An antibody Fv against Okeania phosphoglycolate phosphatase

The starting design is an antibody Fv modelled against phosphoglycolate phosphatase from an unclassified Okeania, possibly a single domain of the enzyme.

Target: MAKIRLLKISKTENIQPEEIVYIGDEARDISASKKAKVKVIAVTWGFNSREVLSDYQPDALVDKPEELMAVINNF

Starting design: VH: QVQLQQSRAELARPGASVKMSCKASGYTFTDHAIQWVKQRPGQALEWIGYIGPEDGNTKNNQKFKDKATLTADKSSSTAYMQLSSLTSDDSAVYYCARGPFYFGYWGQGTTLTVSS VL: DIVLTQSPAILSVTPGDSVSLSCRASQSVFSHLHWYQQRSHESPRLLITYASSLYSGIPSRFSGNGSGTDFTLNINSVETEDFGMYFCQQAFLPPTTFGGGTKLEIK

Computed backbone of the complex, before any changes:
């Protein structure tokens, strides 16, 4: 799965970290995003398994692309 | 074997504060978040929030943001929840649990009774 | 918040009966729905994860199905130790929420 590194959820030109959602499939994506105070959605169809990703406590965990859109719309 | 041992039952007056504990054993404490859950008699479980013990990061259910304060002590492998400005609505059993999304391990619960 | 509505509130059965417990979500939670048992004076016990996955150590008479908004917990041939409360939990969107429960009691 190709990584979607940044997804803007702000309508402003000046993007703050709390206005960014990172989408990743690896545990290190979750760790880095949490350190940067960036919300992170873990996707389970990529590199790491659901179990591994869950242990890093992402803000959301999704199993299918349609779940991802639903999560983004409710951030 | 994973265990979450909670502190003993509390009796408190309205307006007071209490701090209850959840001591973890059988795993690396800093690897897993500790969740807190409220259960009033005959009512649904309510999620209060969690604390990540490694970084101290917390997330609270908005309903409890001014009620519950979550902390952790890595050196004793213990998570804490402080409840403030107690009312009779705070009388409940409070559980700690382990898990990011589903809760596979639970403490035995701490009963809080708030009465005049 | 996502509301989970469980039905029936009380289910009275004889050991050996097979039963189905319903959980309905106010919006789709896809398969992010988990089931718990709570016996009198005990902590909750995880039974089913992700709608249908049997949790480790749980007897195979328990099963779950559903996705989206409608979910079912099945108990095939109820045993005496099965009486108690059953809760569903959604963990798709924060805050995670629980259903009001179904009490399974002896007839």
């Amino acid at each position: 799965m190709a990584k979607i590194r940044l997804l803007k959820i702000s309508k402003t030109e000046n993007i703050q970290p709390e206005e960014i959602v990172y989408i990743g499939d690896e545990a290190r994506d979750i760790s880095a995003s949490k350190k940067a105070k960036v919300k992170v959605i873990a996707v389970t169809w990529g590199f790491n398994s659901r179990e591994v990703l869950s242990d890093y406590q992402p803000d959301a965990l999704v199993d299918k692309p349609e779940e991802l859109m639903a999560v983004i719309n409710n951030f | 074997q994973v265990q979450l041992q909670q502190s003993r039952a509390e009796l408190a007056r309205p307006g007071a504060s209490v701090k209850m504990s959840c001591k973890a054993s059988g795993y690396t404490f800093t690897d897993h978040a500790i969740q807190w859950v409220k259960q009033r008699p005959g009512q649904a479980l309510e999620w209060i929030g969690y604390i990540g013990p490694e970084d101290g990061n917390t997330k609270n259910n908005q309903k409890f943001k001014d009620k519950a304060t979550l902390t952790a002590d890595k050196s004793s492998s213990t998570a804490y929840m402080q409840l403030s400005s107690l009312t009779s609505d705070d009388s409940a059993v409070y559980y700690c649990a382990r898990g990011p999304f589903y809760f596979g391990y639970w403490g035995q619960g701490t009963t809080l009774t708030v009465s005049s | 918040d996502i509301v989970l509505t469980q039905s029936p509130a009380i289910l009275s059965v004889t050991p050996g009966d097979s039963v189905s417990l319903s959980c309905r979500a106010s919006q789709s939670v896809f398969s992010h729905l988990h089931w718990y048992q709570q016996r009198s004076h005990e902590s909750p016990r995880l039974l089913i994860t992700y709608a249908s996955s049997l949790y480790s150590g749980i007897p195979s008479r328990f099963s779950g199905n559903g996705s989206g908004t409608d979910f079912t917990l099945n108990i095939n041939s109820v045993e005496t130790e099965d009486f108690g409360m059953y809760f569903c939990q959604q963990a798709f969107l924060p805050p995670t929420t629980f259903g009001g429960g179904t009490k399974l009691e002896i007839k």

Numbering is sequential along each chain. Binder residues are marked VH or VL, and unmarked residues are the target's. All structures and changes in binding here come from computation, not measurement.

VH F101 lies against S54, P58, A60 and L61, with VH P100 also on S54 and VH A33 on Q57. VL F30, VL F92 and VL L93 together cover the helix bearing E66, E67, A70, V71 and N74. VL H32 hydrogen-bonds to E67, and VL Y50 rests against R50.

1. VH A33->L, VH G52->S and VH F101->Y may render the binder far less potent than the starting design. VH L33 still meets Q57, while VH S52 loses glycine's faint contact with it. VH Y101 gains a hydrogen bond to the P58 backbone but leaves A60. A hydroxyl may suit this largely nonpolar patch poorly, though such modest changes do not fully explain the drop.

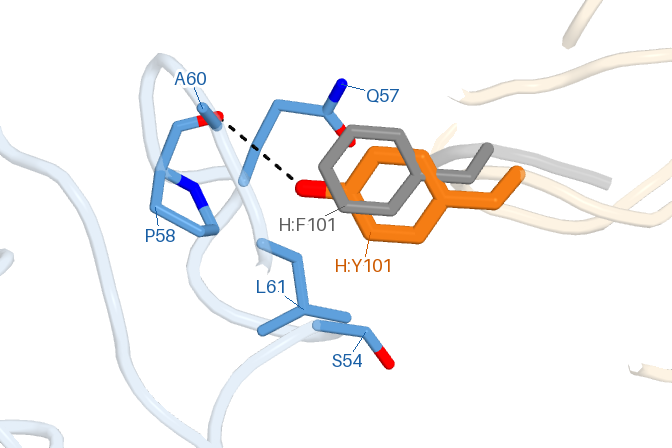
VH F101->Y beside S54, Q57, P58, A60 and L61, with the old side chain gray, the new one orange and target residues blue. Throughout, dashed lines are the polar contacts of just the one model drawn; some don't hold up in repeat predictions, and the text doesn't count them.

2. Taken together, VH D31->L, VL F30->Y and VL F92->S appear to disfavor binding strongly, and the mutant cannot be placed reliably on the target. VH D31 only grazes D55, whereas the two phenylalanines cover E66, E67, A70 and V71. Shrinking one ring to serine and making the other more polar plausibly undermines that cover, but no substitution is isolated.

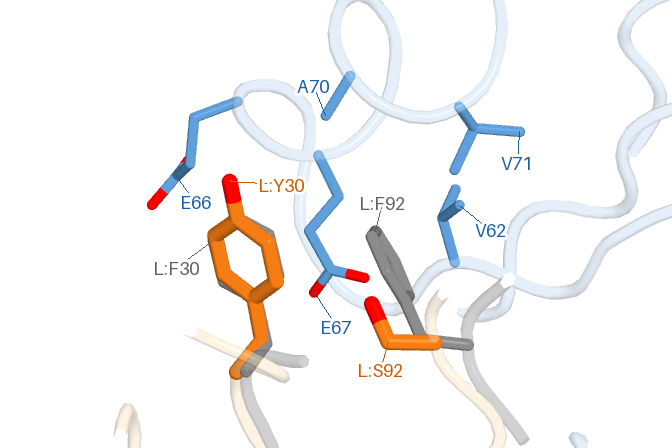
VL F30->Y and VL F92->S with V62, E66, E67, A70 and V71.

3. Following VH Y102->K, the binder is predicted to bind about as strongly as before. Neither residue makes a lasting contact with the target, which probably explains why a ring can give way to a charge. The starting design stays.

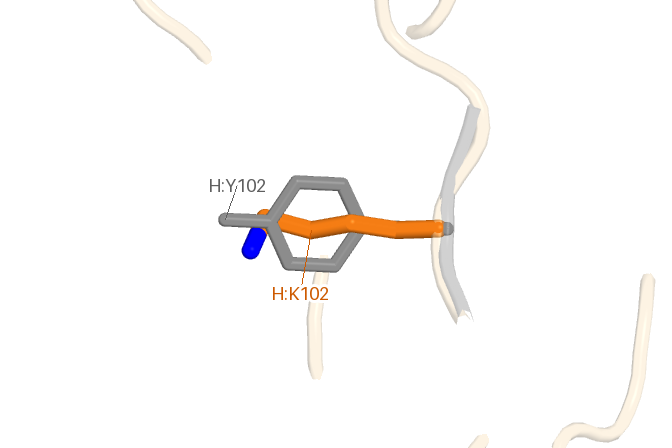
VH Y102->K, with no target residue close enough to draw.

4. VH K59->N may leave the binder about as potent as the best design so far. The lysine only brushes the target's D59, and asparagine makes no stable contact. In this design the charge pairing seems too loose to matter, and the lysine is kept.

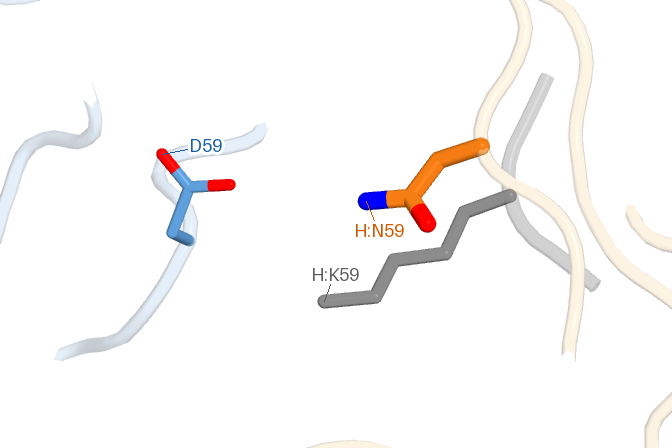
VH K59->N near the target's D59.

5. As a set, VH E54->R, VH N57->D and VL P94->L appear to favor binding. Where asparagine hardly reaches K34, VH D57 lies against it and forms a salt bridge. VH R54, like the glutamate, has no steady partner, and VL L94 just brushes D59. VH Y50 gains a hydrogen bond to K34 and the VH P100 backbone gains one to Q57, while VH A33 leaves Q57. The charge pair is the likeliest cause, though it is not tested alone. All three substitutions are carried forward.

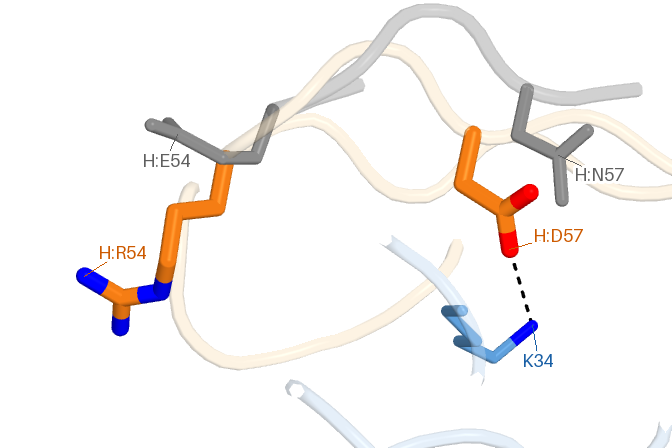
VH N57->D and VH E54->R, shown with K34.

6. Following VH H32->D, VH P100->L and VL L93->E, predicted binding is weaker, and the Fv sits in a different pose. VH D32 trades histidine's hydrogen bond with D55 for a salt bridge with K39. VH L100 meets F75 instead of S54 and Q57, and VL E93 gives up leucine's hold on V71 and N74, only skimming N74 and F75. Acids beside the acidic D55 and the nonpolar V71 may destabilize the original arrangement.

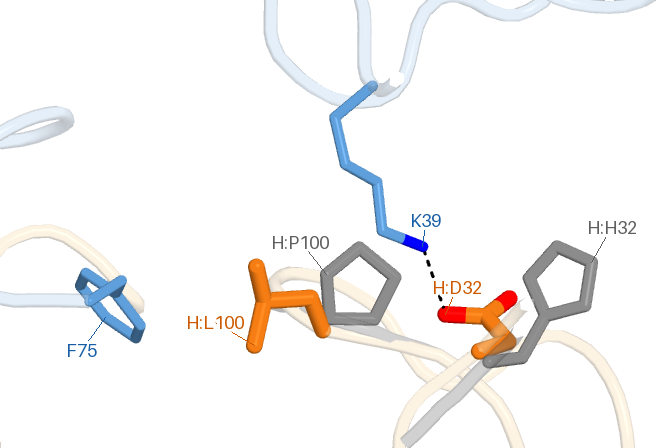
VH P100->L and VH H32->D with K39 and F75, the old binder laid onto the new pose.

7. VH F101->P, VH Y102->T and VL Y50->W may make the binder less potent than the best design so far. VH P101 keeps S54 but cannot reach P58 or L61. VH T102 stays clear of the target, and VL W50 lies on R50 as tyrosine does. VH A33 returns to Q57, while the VH P100 backbone loses its bond there. Uncovering the nonpolar patch is the most plausible cost.

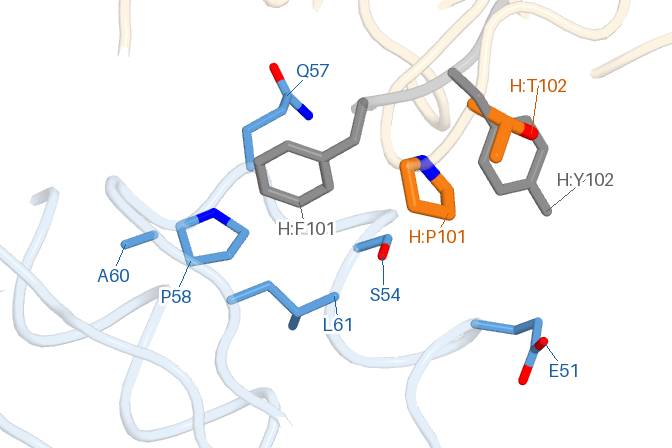
VH F101->P and VH Y102->T with E51, S54, Q57, P58, A60 and L61.

8. In combination, VH A33->L, VH D57->I and VL Y50->P appear to disfavor binding. The pose shifts. VH L33 presses more closely on Q57, its backbone and that of VH D31 bond to that residue, and VH F101 regains A60. VL P50 still meets R50. However, isoleucine cannot keep the salt bridge to K34, VH Y50 loses K34 and Q57, and a bridge from VH K59 to D59 breaks. These losses seem to outweigh the gains.

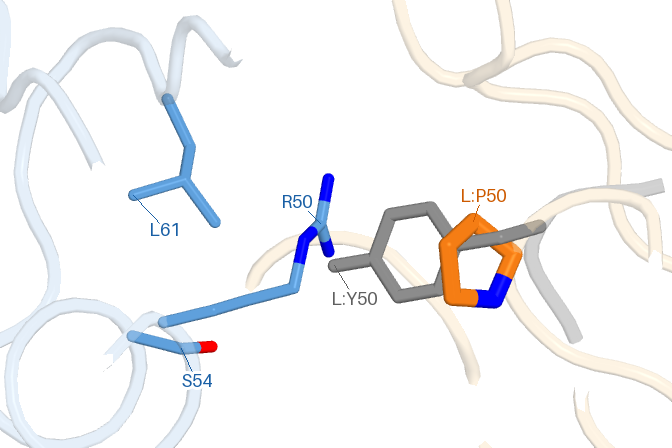
VL Y50->P with R50, S54 and L61.

9. Following VH F101->Q, VL F30->N and VL L93->K, the binder is expected to bind far more weakly, and no dependable pose emerges. The original side chains cover P58 and L61 on one side and the helix from E66 to N74 on the other. Making all three polar probably strips too much hydrophobic contact at once, though their separate shares are unknown.

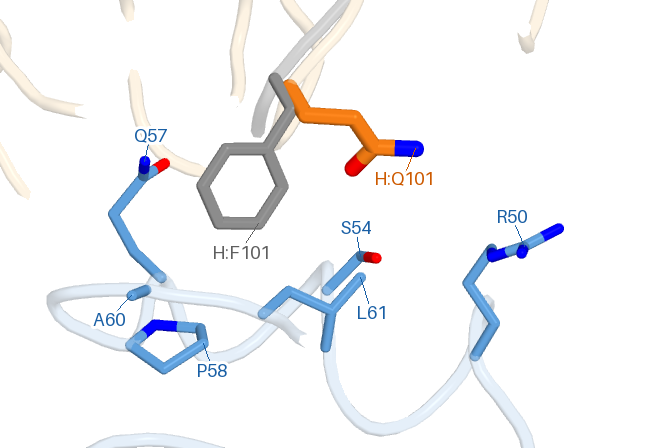
VH F101->Q with R50, S54, Q57, P58, A60 and L61, the mutant laid onto the earlier design's pose.

10. VH P100->I may leave potency about level with the best design so far. Isoleucine keeps S54 and replaces the backbone hydrogen bond to Q57 with packing. VH F101 gains A60 and the VL L94 backbone bonds to N74, but VH Y50 loses K34 and Q57, and VL F30 loses A70. The changes seem to cancel, and proline stays.

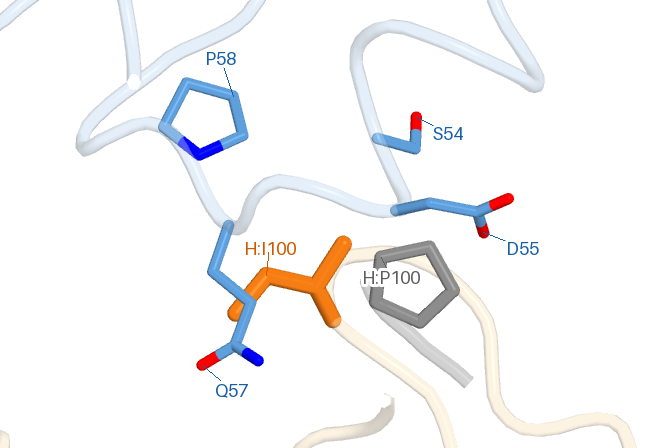
VH P100->I with S54, D55, Q57 and P58.

11. Together, VH D31->N, VH P100->T and VL F30->R appear to disfavor binding severely, leaving no trustworthy model of the complex. VH D31 is marginal at D55, but VH P100 engages S54 and Q57, and VL F30 covers E66, E67 and A70. Arginine might seem a match for the glutamates, yet the ring's flat nonpolar face may matter more. The accompanying substitutions leave that uncertain.

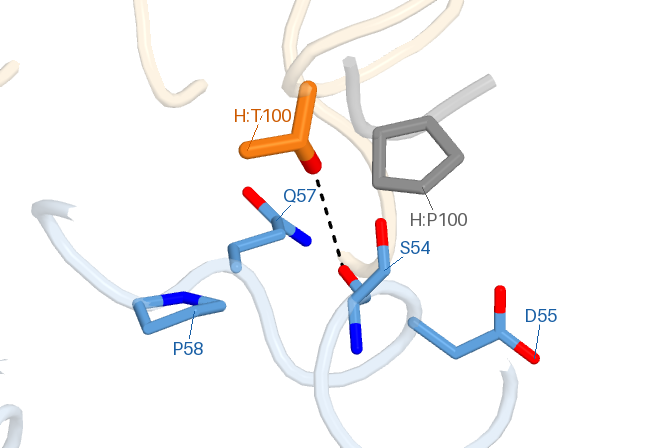
VH P100->T with S54, D55, Q57 and P58.

12. Following VH P100->M, the binder is predicted to bind more strongly. Methionine lies along S54 and Q57, giving up proline's backbone hydrogen bond. VH A33 regains Q57, while VH Y50 loses its bond to K34 and VL F30 leaves A70. Isoleucine reaches the same residues without benefit, so the contacts alone do not explain the gain; a flexible, unbranched chain may simply fit better. This mutant becomes the best design so far.

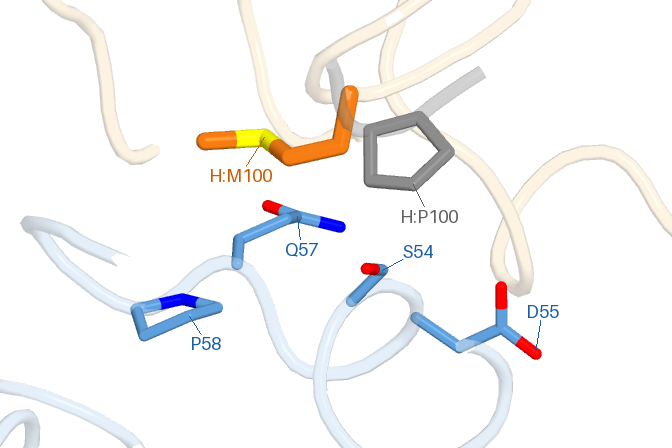
VH P100->M with S54, D55, Q57 and P58.

13. VH Y102->K, now on the methionine design, may leave the binder equally potent. Tyrosine and lysine each just graze E51, and no salt bridge forms. VH D57 settles closer against K34 without evident benefit. The substitution is not adopted here.

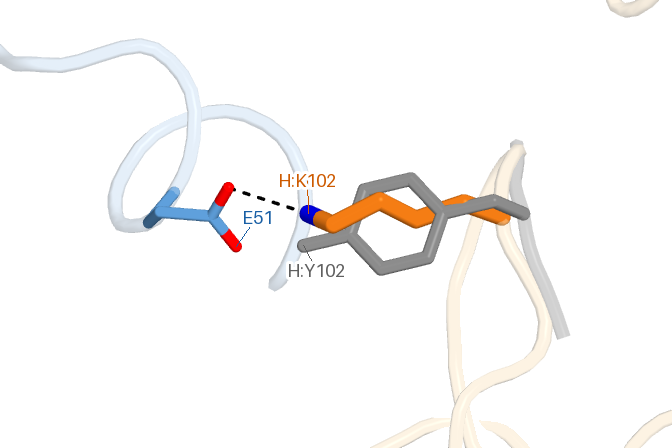
VH Y102->K near E51.

14. Taken together, VH M100->V, VH Y102->N and VL L94->P appear to disfavor binding. Valine still meets S54 and Q57, VH N102 loses the slight contact with E51, and VL P94 only brushes D59, lacking leucine's backbone hydrogen bond to N74. VL F30 gains A70 and VL H32 gains L61, but VH H32 loses its bond to D55. Either the lost bonds or the shorter, branched valine could be responsible.

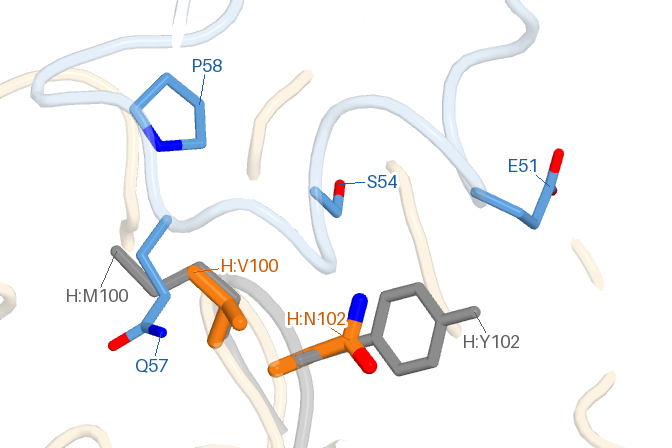
VH M100->V and VH Y102->N with E51, S54, Q57 and P58.

15. Following VH H32->K, VH Y102->K and VL A91->G, modelled binding is stronger. Histidine's hydrogen bond to D55 becomes a salt bridge, with the lysine chain also lying against the aspartate. Neither VH K102 nor VL G91 holds a target contact. VH Y50 and VH D57 tighten on K34 and VL F30 recovers A70, while VH F101 leaves S54. Since VH Y102->K is neutral alone, the new bridge is the likeliest cause, although the glycine could help indirectly. All three are carried forward.

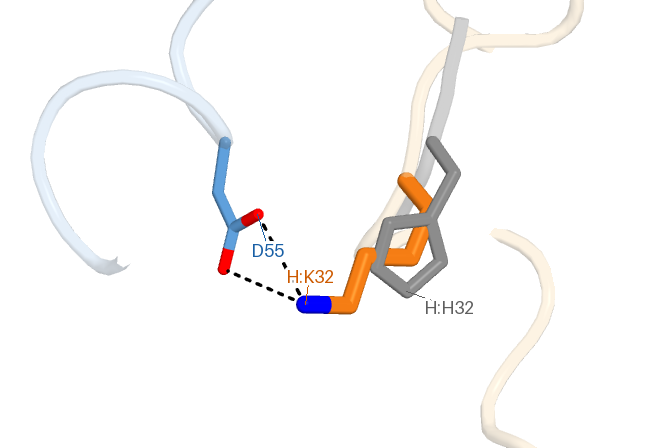
VH H32->K with D55.

16. VH D31->V may leave the binder about as potent as the best design so far. Both side chains only skim D55, so removing the acid seems to relieve little repulsion. VH D57 loosens against K34 at no clear cost. The aspartate stays.

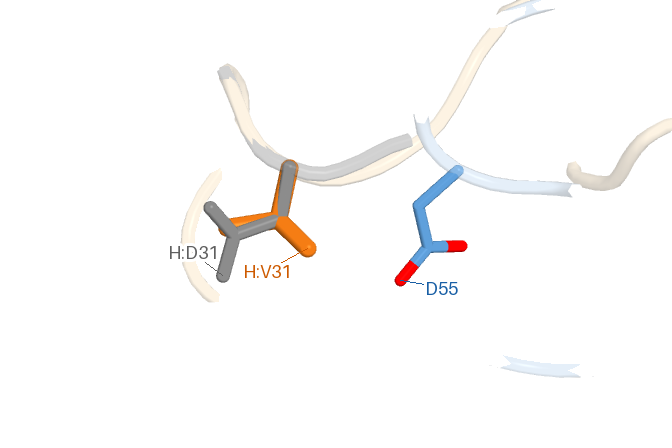
VH D31->V near D55.

17. On its own, VH G52->Y appears to disfavor binding. The ring lies against Q57, which glycine hardly reaches, but hydrogen bonds from VH Y50 to K34 and from VL Y50 to R50 disappear. The added bulk may nudge the Fv out of its preferred seat, and glycine is kept.

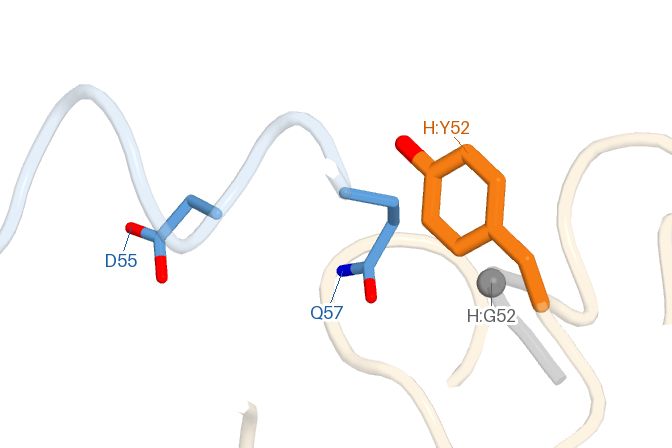
VH G52->Y with D55 and Q57.

The best design overall is mutant 15, predicted to bind far better than the start, with a confidently modelled interface. It carries VH H32->K, VH E54->R, VH N57->D, VH P100->M, VH Y102->K, VL A91->G and VL P94->L.

Final design: VH: QVQLQQSRAELARPGASVKMSCKASGYTFTDKAIQWVKQRPGQALEWIGYIGPRDGDTKNNQKFKDKATLTADKSSSTAYMQLSSLTSDDSAVYYCARGMFKFGYWGQGTTLTVSS VL: DIVLTQSPAILSVTPGDSVSLSCRASQSVFSHLHWYQQRSHESPRLLITYASSLYSGIPSRFSGNGSGTDFTLNINSVETEDFGMYFCQQGFLLPTTFGGGTKLEIK

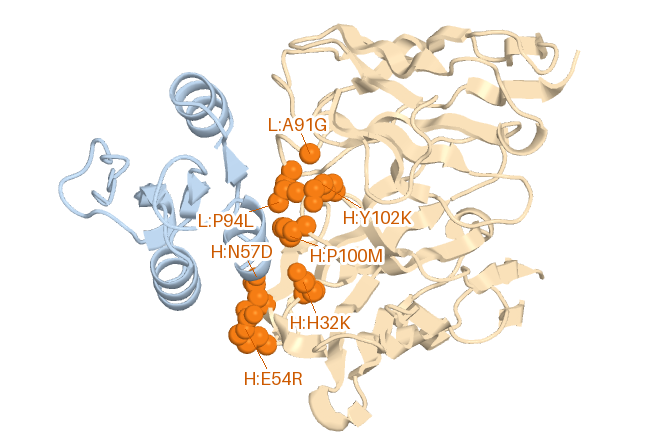
The final complex, with the target pale blue, the binder pale orange and side chains that differ from the start as orange spheres.

The predictions favor a hydrophobic center flanked by matched charges. VH F101 covers P58, A60 and L61, while VL F30, VL F92 and VL L93 cover the helix around A70 and V71. Beside them, VH M100 lies on S54 and Q57 and is the only substitution shown to help alone. The favored charges are VH K32 against D55 and VH D57 against K34, with VH K59 bridging to D59. VH Y50, VL Y50 and VL H32 supply hydrogen bonds to K34, R50 and E67 respectively, and VH R54 rests on Y56.

VH positions 31 and 102 seem tolerant, while VH 52 is best left small. The models argue against an acid at VH 32, losing the acid at VH 57, and shrinking the central hydrophobic side chains or making them polar, though these warnings rest on combined substitutions.